The target is a pathogenicity island protein from Staphylococcus.

Target sequence: MKQQVVITKSVIGWFNVKDVEGKLLLNIAPDVFKKHFPEVSPNIAIACMELDINRIVELKDKKVSV

Starting nanobody, numbered sequentially along the chain: EVQLVESGGGLVQPGGSLRLSCAASGRTSSLSIMAWFRQAPGQEREFVAGIALVLGLKLYADSVRGRFTNSRDNSKNTLYLQMNSLRAEDTAVYYCAAAKVFYSNTYRAPEEYDYWGQGTLVTVSS

Co-folded model of the target and the binder:
């Protein structure tokens, strides 16, 4: 099942993945983000796209996010 | 797939107004941006206006800011471009475009867009 997300990059370079209501789903270090989301440009300010919800659950279960 | 159909182009005098429409159909729930581009003869396609659909963020090229207003009908997946104070340099074929991914730093590039309409001609002449 796919979910629309908003991805932003903080001033310290970590990536925030939020749902469309602004709920934080993932907060990921740059090297981990690049590994798991290689299709996303590393030089983003804001990106909007669909992601598979299984990827979000998997990353939370592996404690690669806060 | 997504299909885009433009309408509303035509001939108008300088200072006049036109309203363009772009109807999107098909798998439109996957779209993250819809936008207008234009191309005059001998020129590259240039970004005119767009809407980042999830954010509701309206985007404009500097050359049209204050004169053009884009909007959309959420229930109909239709993008509108209200063009006011038209000038001869606004003469172009206007294209509707859409993409599955929106990036705030590259949305002006035509290469970022997955779907395109066939265009509607706008001619601004005395």

Every structure and binding change described here is computed, not measured.

Round 1. What happens when F102I replaces an aromatic ring in the binder's CDR3 with a branched aliphatic side chain?

Result: Predicted affinity falls sharply. In the starting design, F102 rests against target C48, and the two backbones share a hydrogen bond. With isoleucine, the binder cannot be placed reliably, so there are no new contacts to interpret. The ring may help seat this stretch of backbone. The starting design remains the reference, the best design so far, on which each new substitution is made.

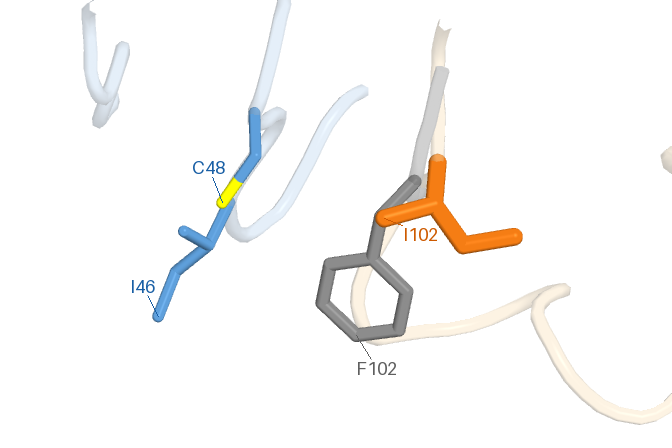
F102I beside target I46 and C48, with the old side chain in gray, the new one in orange and target residues in blue. Here and below, any dashes link polar atoms that lie close in one sampled model; the text goes by what most predictions agree on, which may be fewer bonds.

Round 2. How does K100R, an exchange of one positive CDR3 side chain for another, affect the design?

Result: The substitution is predicted to be harmless. Lysine only grazes target C48 and M49, and arginine does the same. Keeping the charge at such a lightly engaged position probably changes little. The reference keeps K100.

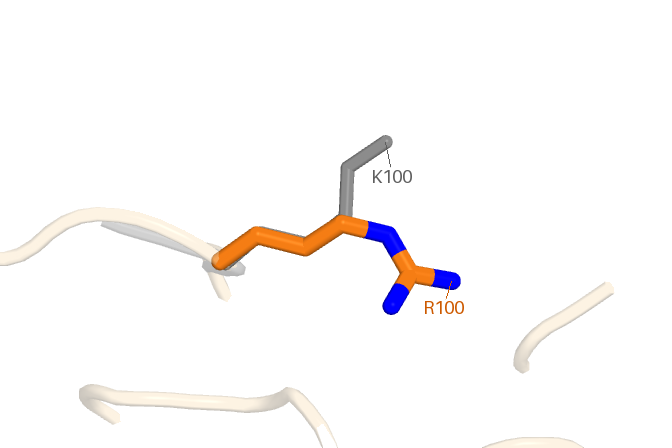
K100R, with no target residue near enough to be drawn.

Round 3. What follows when S104R puts a long, charged side chain in place of a small CDR3 serine?

Result: The variant comes out behind in the prediction. Both residues lie against target I46 and pair with it backbone to backbone. Serine also makes a further hydrogen bond to the I46 backbone, presumably through its hydroxyl, and arginine does not. That loss is the likely cost, and S104 stays.

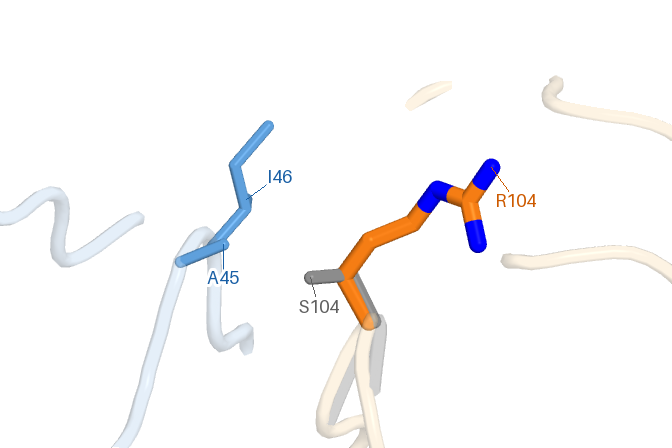
S104R next to target A45 and I46.

Round 4. N105L trades a CDR3 amide for a hydrocarbon of similar size. Which does the prediction prefer?

Result: Leucine is superior by the score. N105 forms a hydrogen bond with the backbone of target N43, whereas L105 gives that up and settles against the target loop residues N43, I44 and A45. A moderately sized side chain with some nonpolar surface seems to suit this patch better than an amide, which can also bond with water. N105L joins the reference.

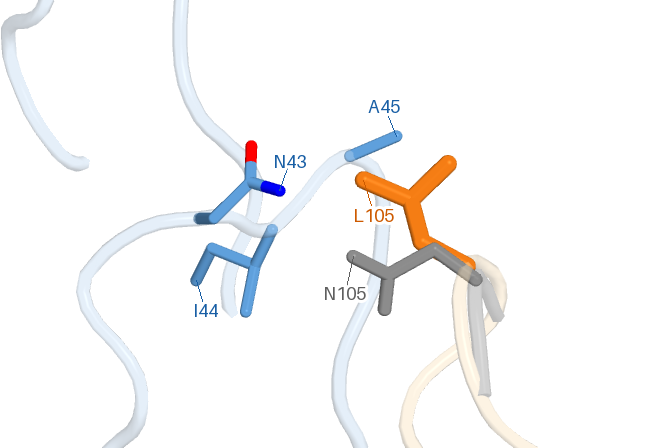
N105L alongside target N43, I44 and A45.

Round 5. With L105 in place, what does F102T, a change to a small polar residue, do?

Result: It is predicted to be very harmful. The reference has F102 in contact with target C48 and bonded to its backbone, but the threonine variant yields no dependable binding arrangement. Like isoleucine, threonine lacks the broad, flat ring, which may be the shared problem. F102 is retained.

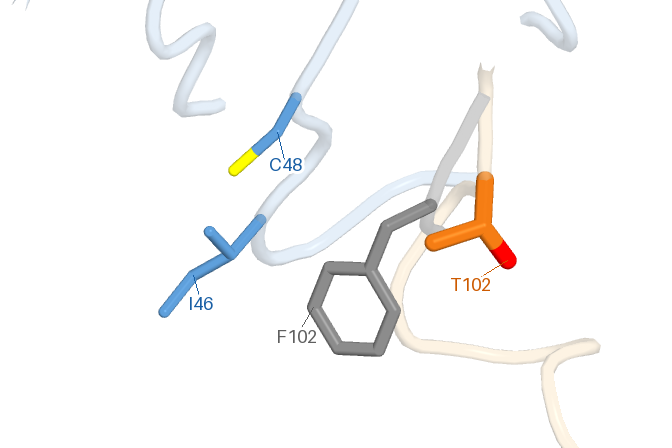
F102T laid onto the earlier design's pose, with target I46 and C48.

Round 6. In CDR2, L55N turns a leucine into an asparagine. How does the design fare?

Result: Predicted affinity drops steeply. L55 lies against V6 and C48, both in target strands, while N55 holds no lasting contact with the target. An amide is probably a poor partner for these nonpolar side chains. Binder R27 also ends up near target K2, where the like charges may add a penalty. The reference keeps L55.

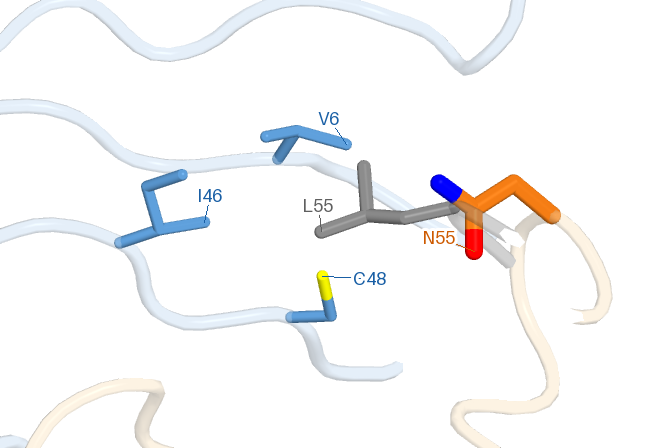
L55N facing target V6, I46 and C48.

Round 7. What is the effect of L105T, which shortens this CDR3 side chain and adds a hydroxyl?

Result: The two designs are about level in the prediction. Threonine only brushes target N43, I44 and A45, where leucine fits closely, while binder V54 gains contact with target V20. That gain may compensate, or close packing at position 105 may not be essential. With no clear advantage for threonine, L105 stays.

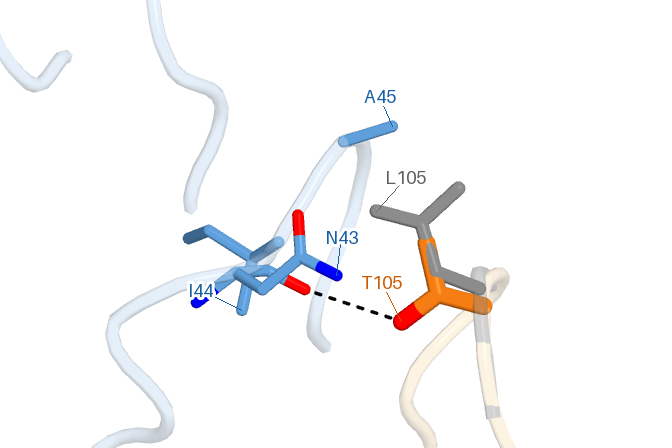
L105T near target N43, I44 and A45.

Round 8. F102A trims the CDR3 phenylalanine to a methyl group. What does that do to the modelled complex?

Result: The variant is far inferior by the score. No trustworthy placement emerges to compare with the hold of F102 on target C48. Alanine has the same backbone groups available for hydrogen bonding, so the side chain appears to be needed to keep them in position. The reference is unchanged.

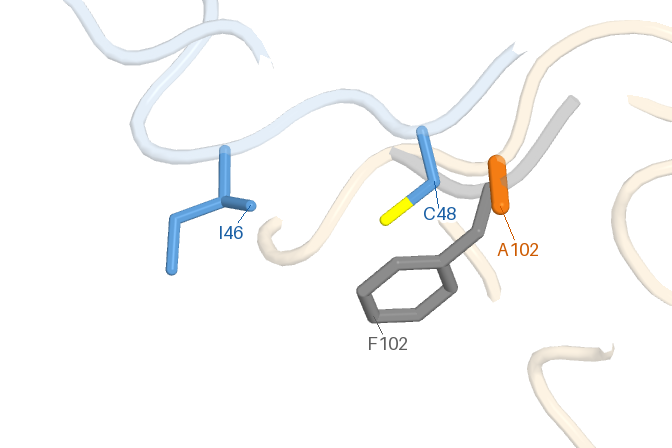
F102A with target I46 and C48.

Round 9. And what of F102Y, which adds a hydroxyl to the ring?

Result: Predicted affinity holds steady. Tyrosine preserves both the packing and the backbone hydrogen bond with target C48. Elsewhere, binder S32 gains a hydrogen bond to target Q4 and binder V54 meets target V20, without a net benefit. The aromatic ring looks like the feature that matters, and F102 remains in the reference.

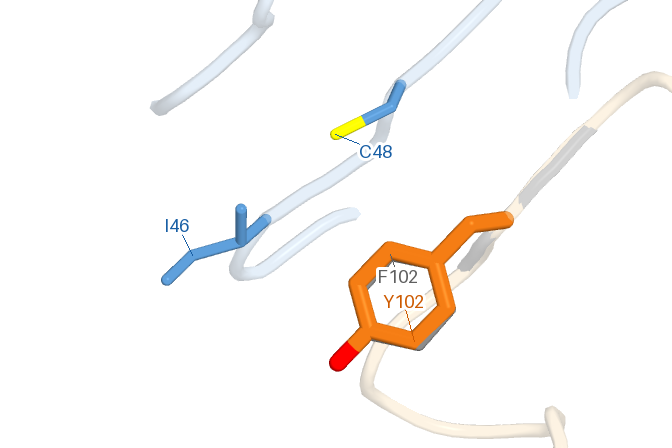
F102Y beside target I46 and C48.

Round 10. How does the prediction respond to L105D, which introduces a negative charge into CDR3?

Result: Aspartate comes out far behind. It only skims target N43, I44 and A45, and binder Y103 loses both its contact with target S41 and its hydrogen bond to that residue's backbone. Binder V54 gains contact with target V20. Threonine loosens the packing similarly at no cost, so the likelier causes are a charge that is costly to shield from water and the disturbance of Y103. L105 is kept.

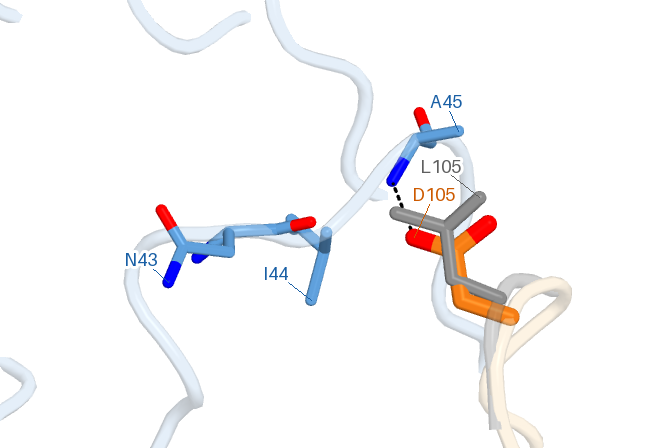
L105D next to target N43, I44 and A45.

Round 11. S104N exchanges a CDR3 hydroxyl for a larger polar group, an amide. What is the outcome?

Result: There is a large fall in predicted affinity. N104 still touches target I46 and keeps the backbone pairing, but serine's additional hydrogen bond to I46 disappears. Polarity alone seems insufficient, probably because the donor must sit at the proper distance. The contacts do not explain why the penalty is larger than for arginine. S104 stays.

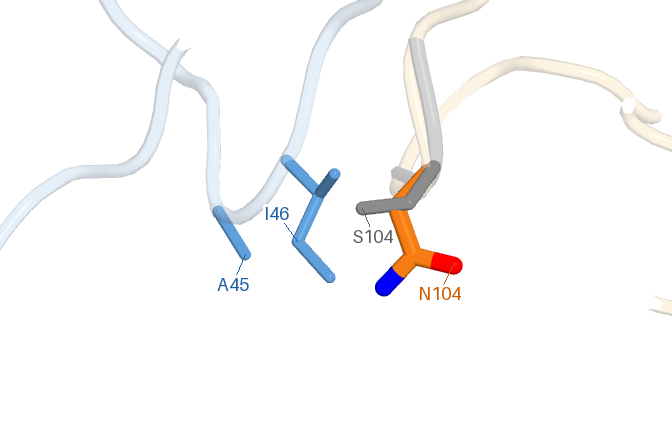
S104N alongside target A45 and I46.

Round 12. What happens when Y103W enlarges an aromatic side chain in CDR3?

Result: The substitution is predicted to be strongly harmful. In the reference, Y103 nestles against target S41, I44 and A47 and hydrogen bonds to the S41 backbone (in the starting design, its partner is the backbone of target E39). Tryptophan keeps the packing and extends it to target V40 and M49, but loses the bond. The wider contact apparently cannot make up for that loss, or the bulkier ring fits awkwardly. Y103 is retained.

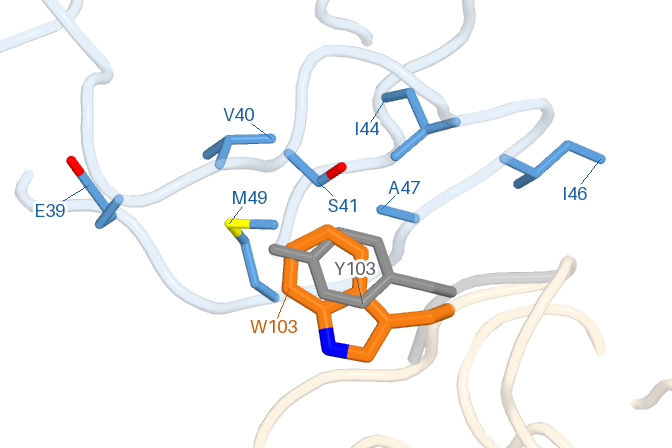
Y103W among target E39, V40, S41, I44, I46, A47 and M49.

Round 13. Y103S keeps a hydroxyl at this position and removes the ring. How does it compare with the reference?

Result: It is inferior by the score. Serine makes only glancing contact with target I44, I46 and A47, and is presumably too short to bond to S41. Binder V101 leaves target M49, and binder R27 approaches the like-charged target K2. A new hydrogen bond from binder S32 to target Q4 and contact between binder L55 and target I46 do not offset these changes. The reference stands.

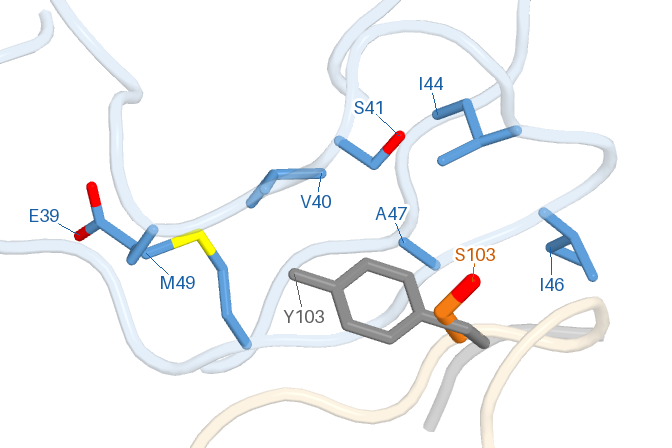
Y103S with nearby target residues including S41, I44, I46 and A47.

Round 14. What does L105F, a move from an aliphatic to an aromatic side chain, bring to CDR3?

Result: Predicted affinity falls. Phenylalanine lies against target N43, I44 and A45 just as leucine does, so the contacts alone do not account for the difference. A larger, rigid ring may conform less well to this loop. Leucine stays.

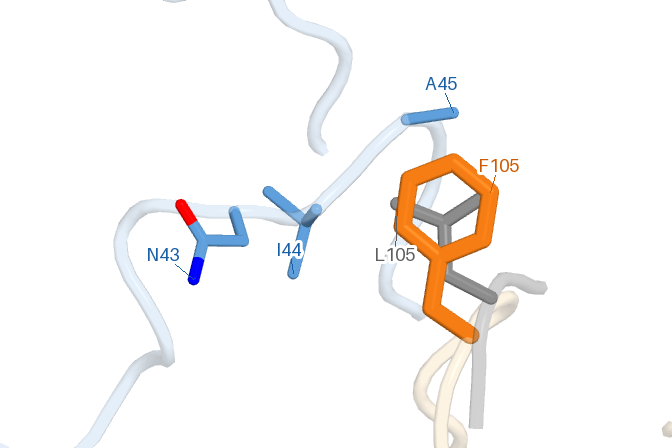
L105F beside target N43, I44 and A45.

Round 15. How does the design fare when S104L makes the CDR3 serine position nonpolar?

Result: The change is predicted to be harmful. Leucine keeps the packing and backbone pairing with target I46 but cannot supply serine's extra hydrogen bond, and neighbouring binder L105 loses contact with target I44. Charged, polar and nonpolar replacements all forfeit the same bond, which suggests a specific role for the small hydroxyl. S104 is kept.

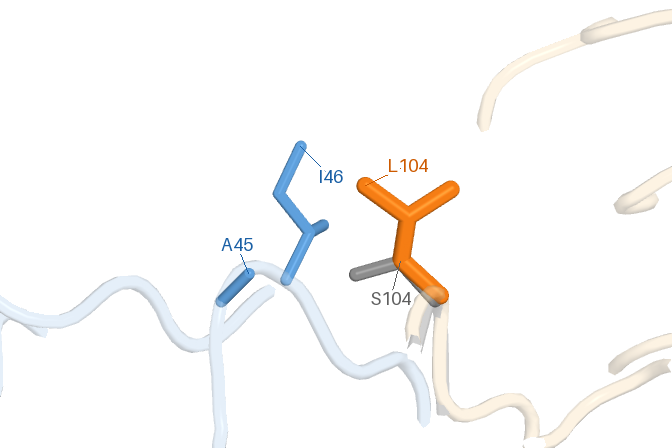
S104L near target A45 and I46.

Round 16. Y103L puts an aliphatic side chain where the CDR3 tyrosine sits. Where does it finish?

Result: It comes out behind in the prediction. Leucine holds on to target A47 but gives up S41 and I44, along with the hydrogen bond to the S41 backbone. Binder R27 again sits near the positive target K2. Hydrophobic character seems not to replace tyrosine's reach and hydroxyl, so Y103 remains.

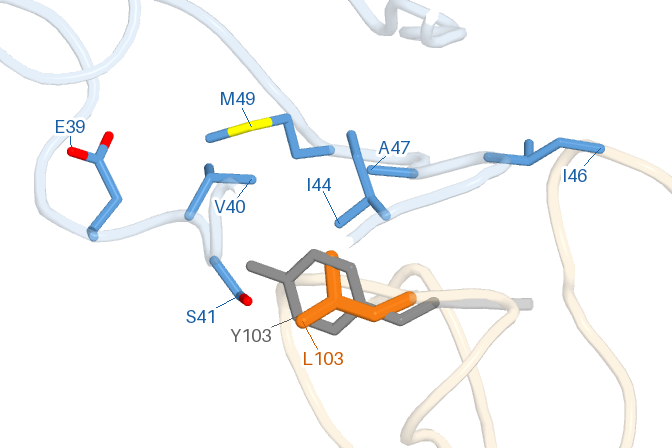
Y103L among target residues including S41, I44 and A47.

Round 17. What about Y103V, whose side chain branches right next to the backbone?

Result: Predicted affinity falls a long way. Of tyrosine's partners, valine retains only target I44, and the S41 hydrogen bond is gone. Binder S104 gains a hydrogen bond to the backbone of target A45, while binder L105 loses contact with A45. These shifts suggest that tyrosine also helps position its neighbours. The reference does not change.

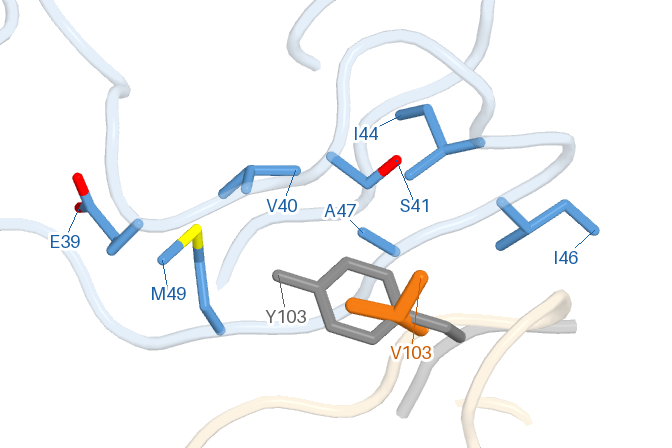
Y103V with surrounding target residues including S41, I44 and A47.

Round 18. V101R replaces a short nonpolar CDR3 residue with a long, positive one. What is the effect?

Result: Predicted affinity rises. Valine contacts target M49, and arginine keeps that contact while reaching target E39. Its hydrocarbon stem plausibly suits the methionine and its charge the nearby glutamate, although no salt bridge is identified. Other gains may contribute: binder S32 hydrogen bonds to target Q4, and binder V54 and Y103 meet target V20 and V40, respectively. V101R joins N105L in the reference.

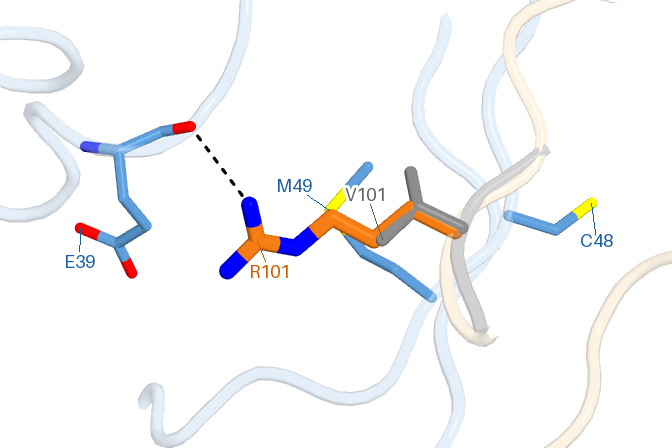
V101R beside target E39, C48 and M49.

Round 19. On this reference, what does F102W do with its larger, fused ring?

Result: It is predicted to be harmless, with no clear gain. Tryptophan maintains the packing and backbone hydrogen bond at target C48 and spreads onto I46 and A47, while binder L55 loses contact with target V6. The gain and loss may cancel. As with tyrosine, an aromatic replacement is tolerated, and the reference keeps F102.

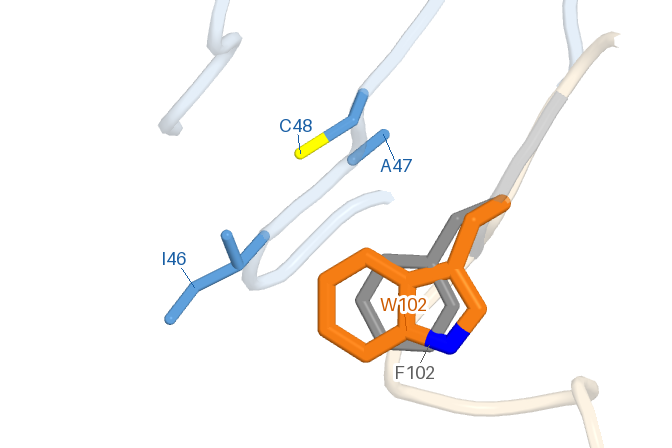
F102W alongside target I46, A47 and C48.

The best design overall is N105L+V101R, which comes out far ahead of the starting nanobody in the prediction and has a confidently modelled interface.

Final sequence: EVQLVESGGGLVQPGGSLRLSCAASGRTSSLSIMAWFRQAPGQEREFVAGIALVLGLKLYADSVRGRFTNSRDNSKNTLYLQMNSLRAEDTAVYYCAAAKRFYSLTYRAPEEYDYWGQGTLVTVSS

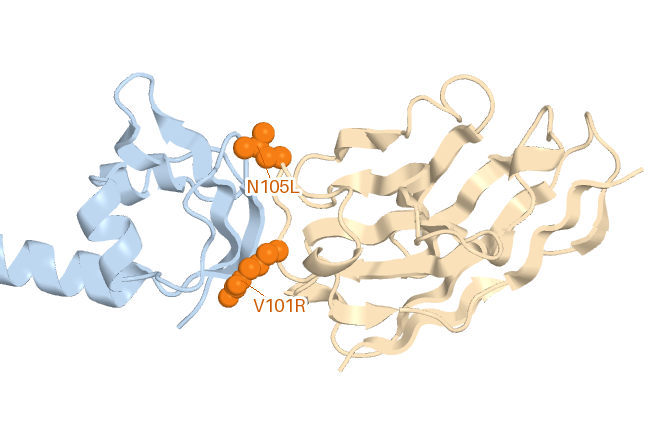
The whole final complex, with the target in pale blue, the binder in pale orange and the side chains that differ from the start as orange spheres.

The predictions favor a binder whose CDR3 pairs backbone to backbone with target C48 and I46, through positions 102 and 104. Position 102 calls for an aromatic ring: phenylalanine, tyrosine and tryptophan perform alike, whereas isoleucine, threonine and alanine leave no reliable complex. Position 104 favors serine, with its additional hydrogen bond to I46. Between them, position 103 favors tyrosine, the only residue tried there that combines packing with a hydrogen bond to the backbone of target S41.

The predicted gains lie on either side of this core. Arginine at 101 spans target M49 and E39. At 105, a moderately sized, uncharged residue with some nonpolar surface suits the target loop from N43 to A45, with leucine and threonine about equal. Outside CDR3, the predictions favor nonpolar L55 against target V6 and C48. Binder S32 and V54 also gather around C48, though their preferences are untested.

The changes to avoid, by these predictions, are removing the ring at 102, replacing Y103 even with a residue that touches more of the target, enlarging S104, placing aspartate or a bulky ring at 105, and trading L55 for a polar amide.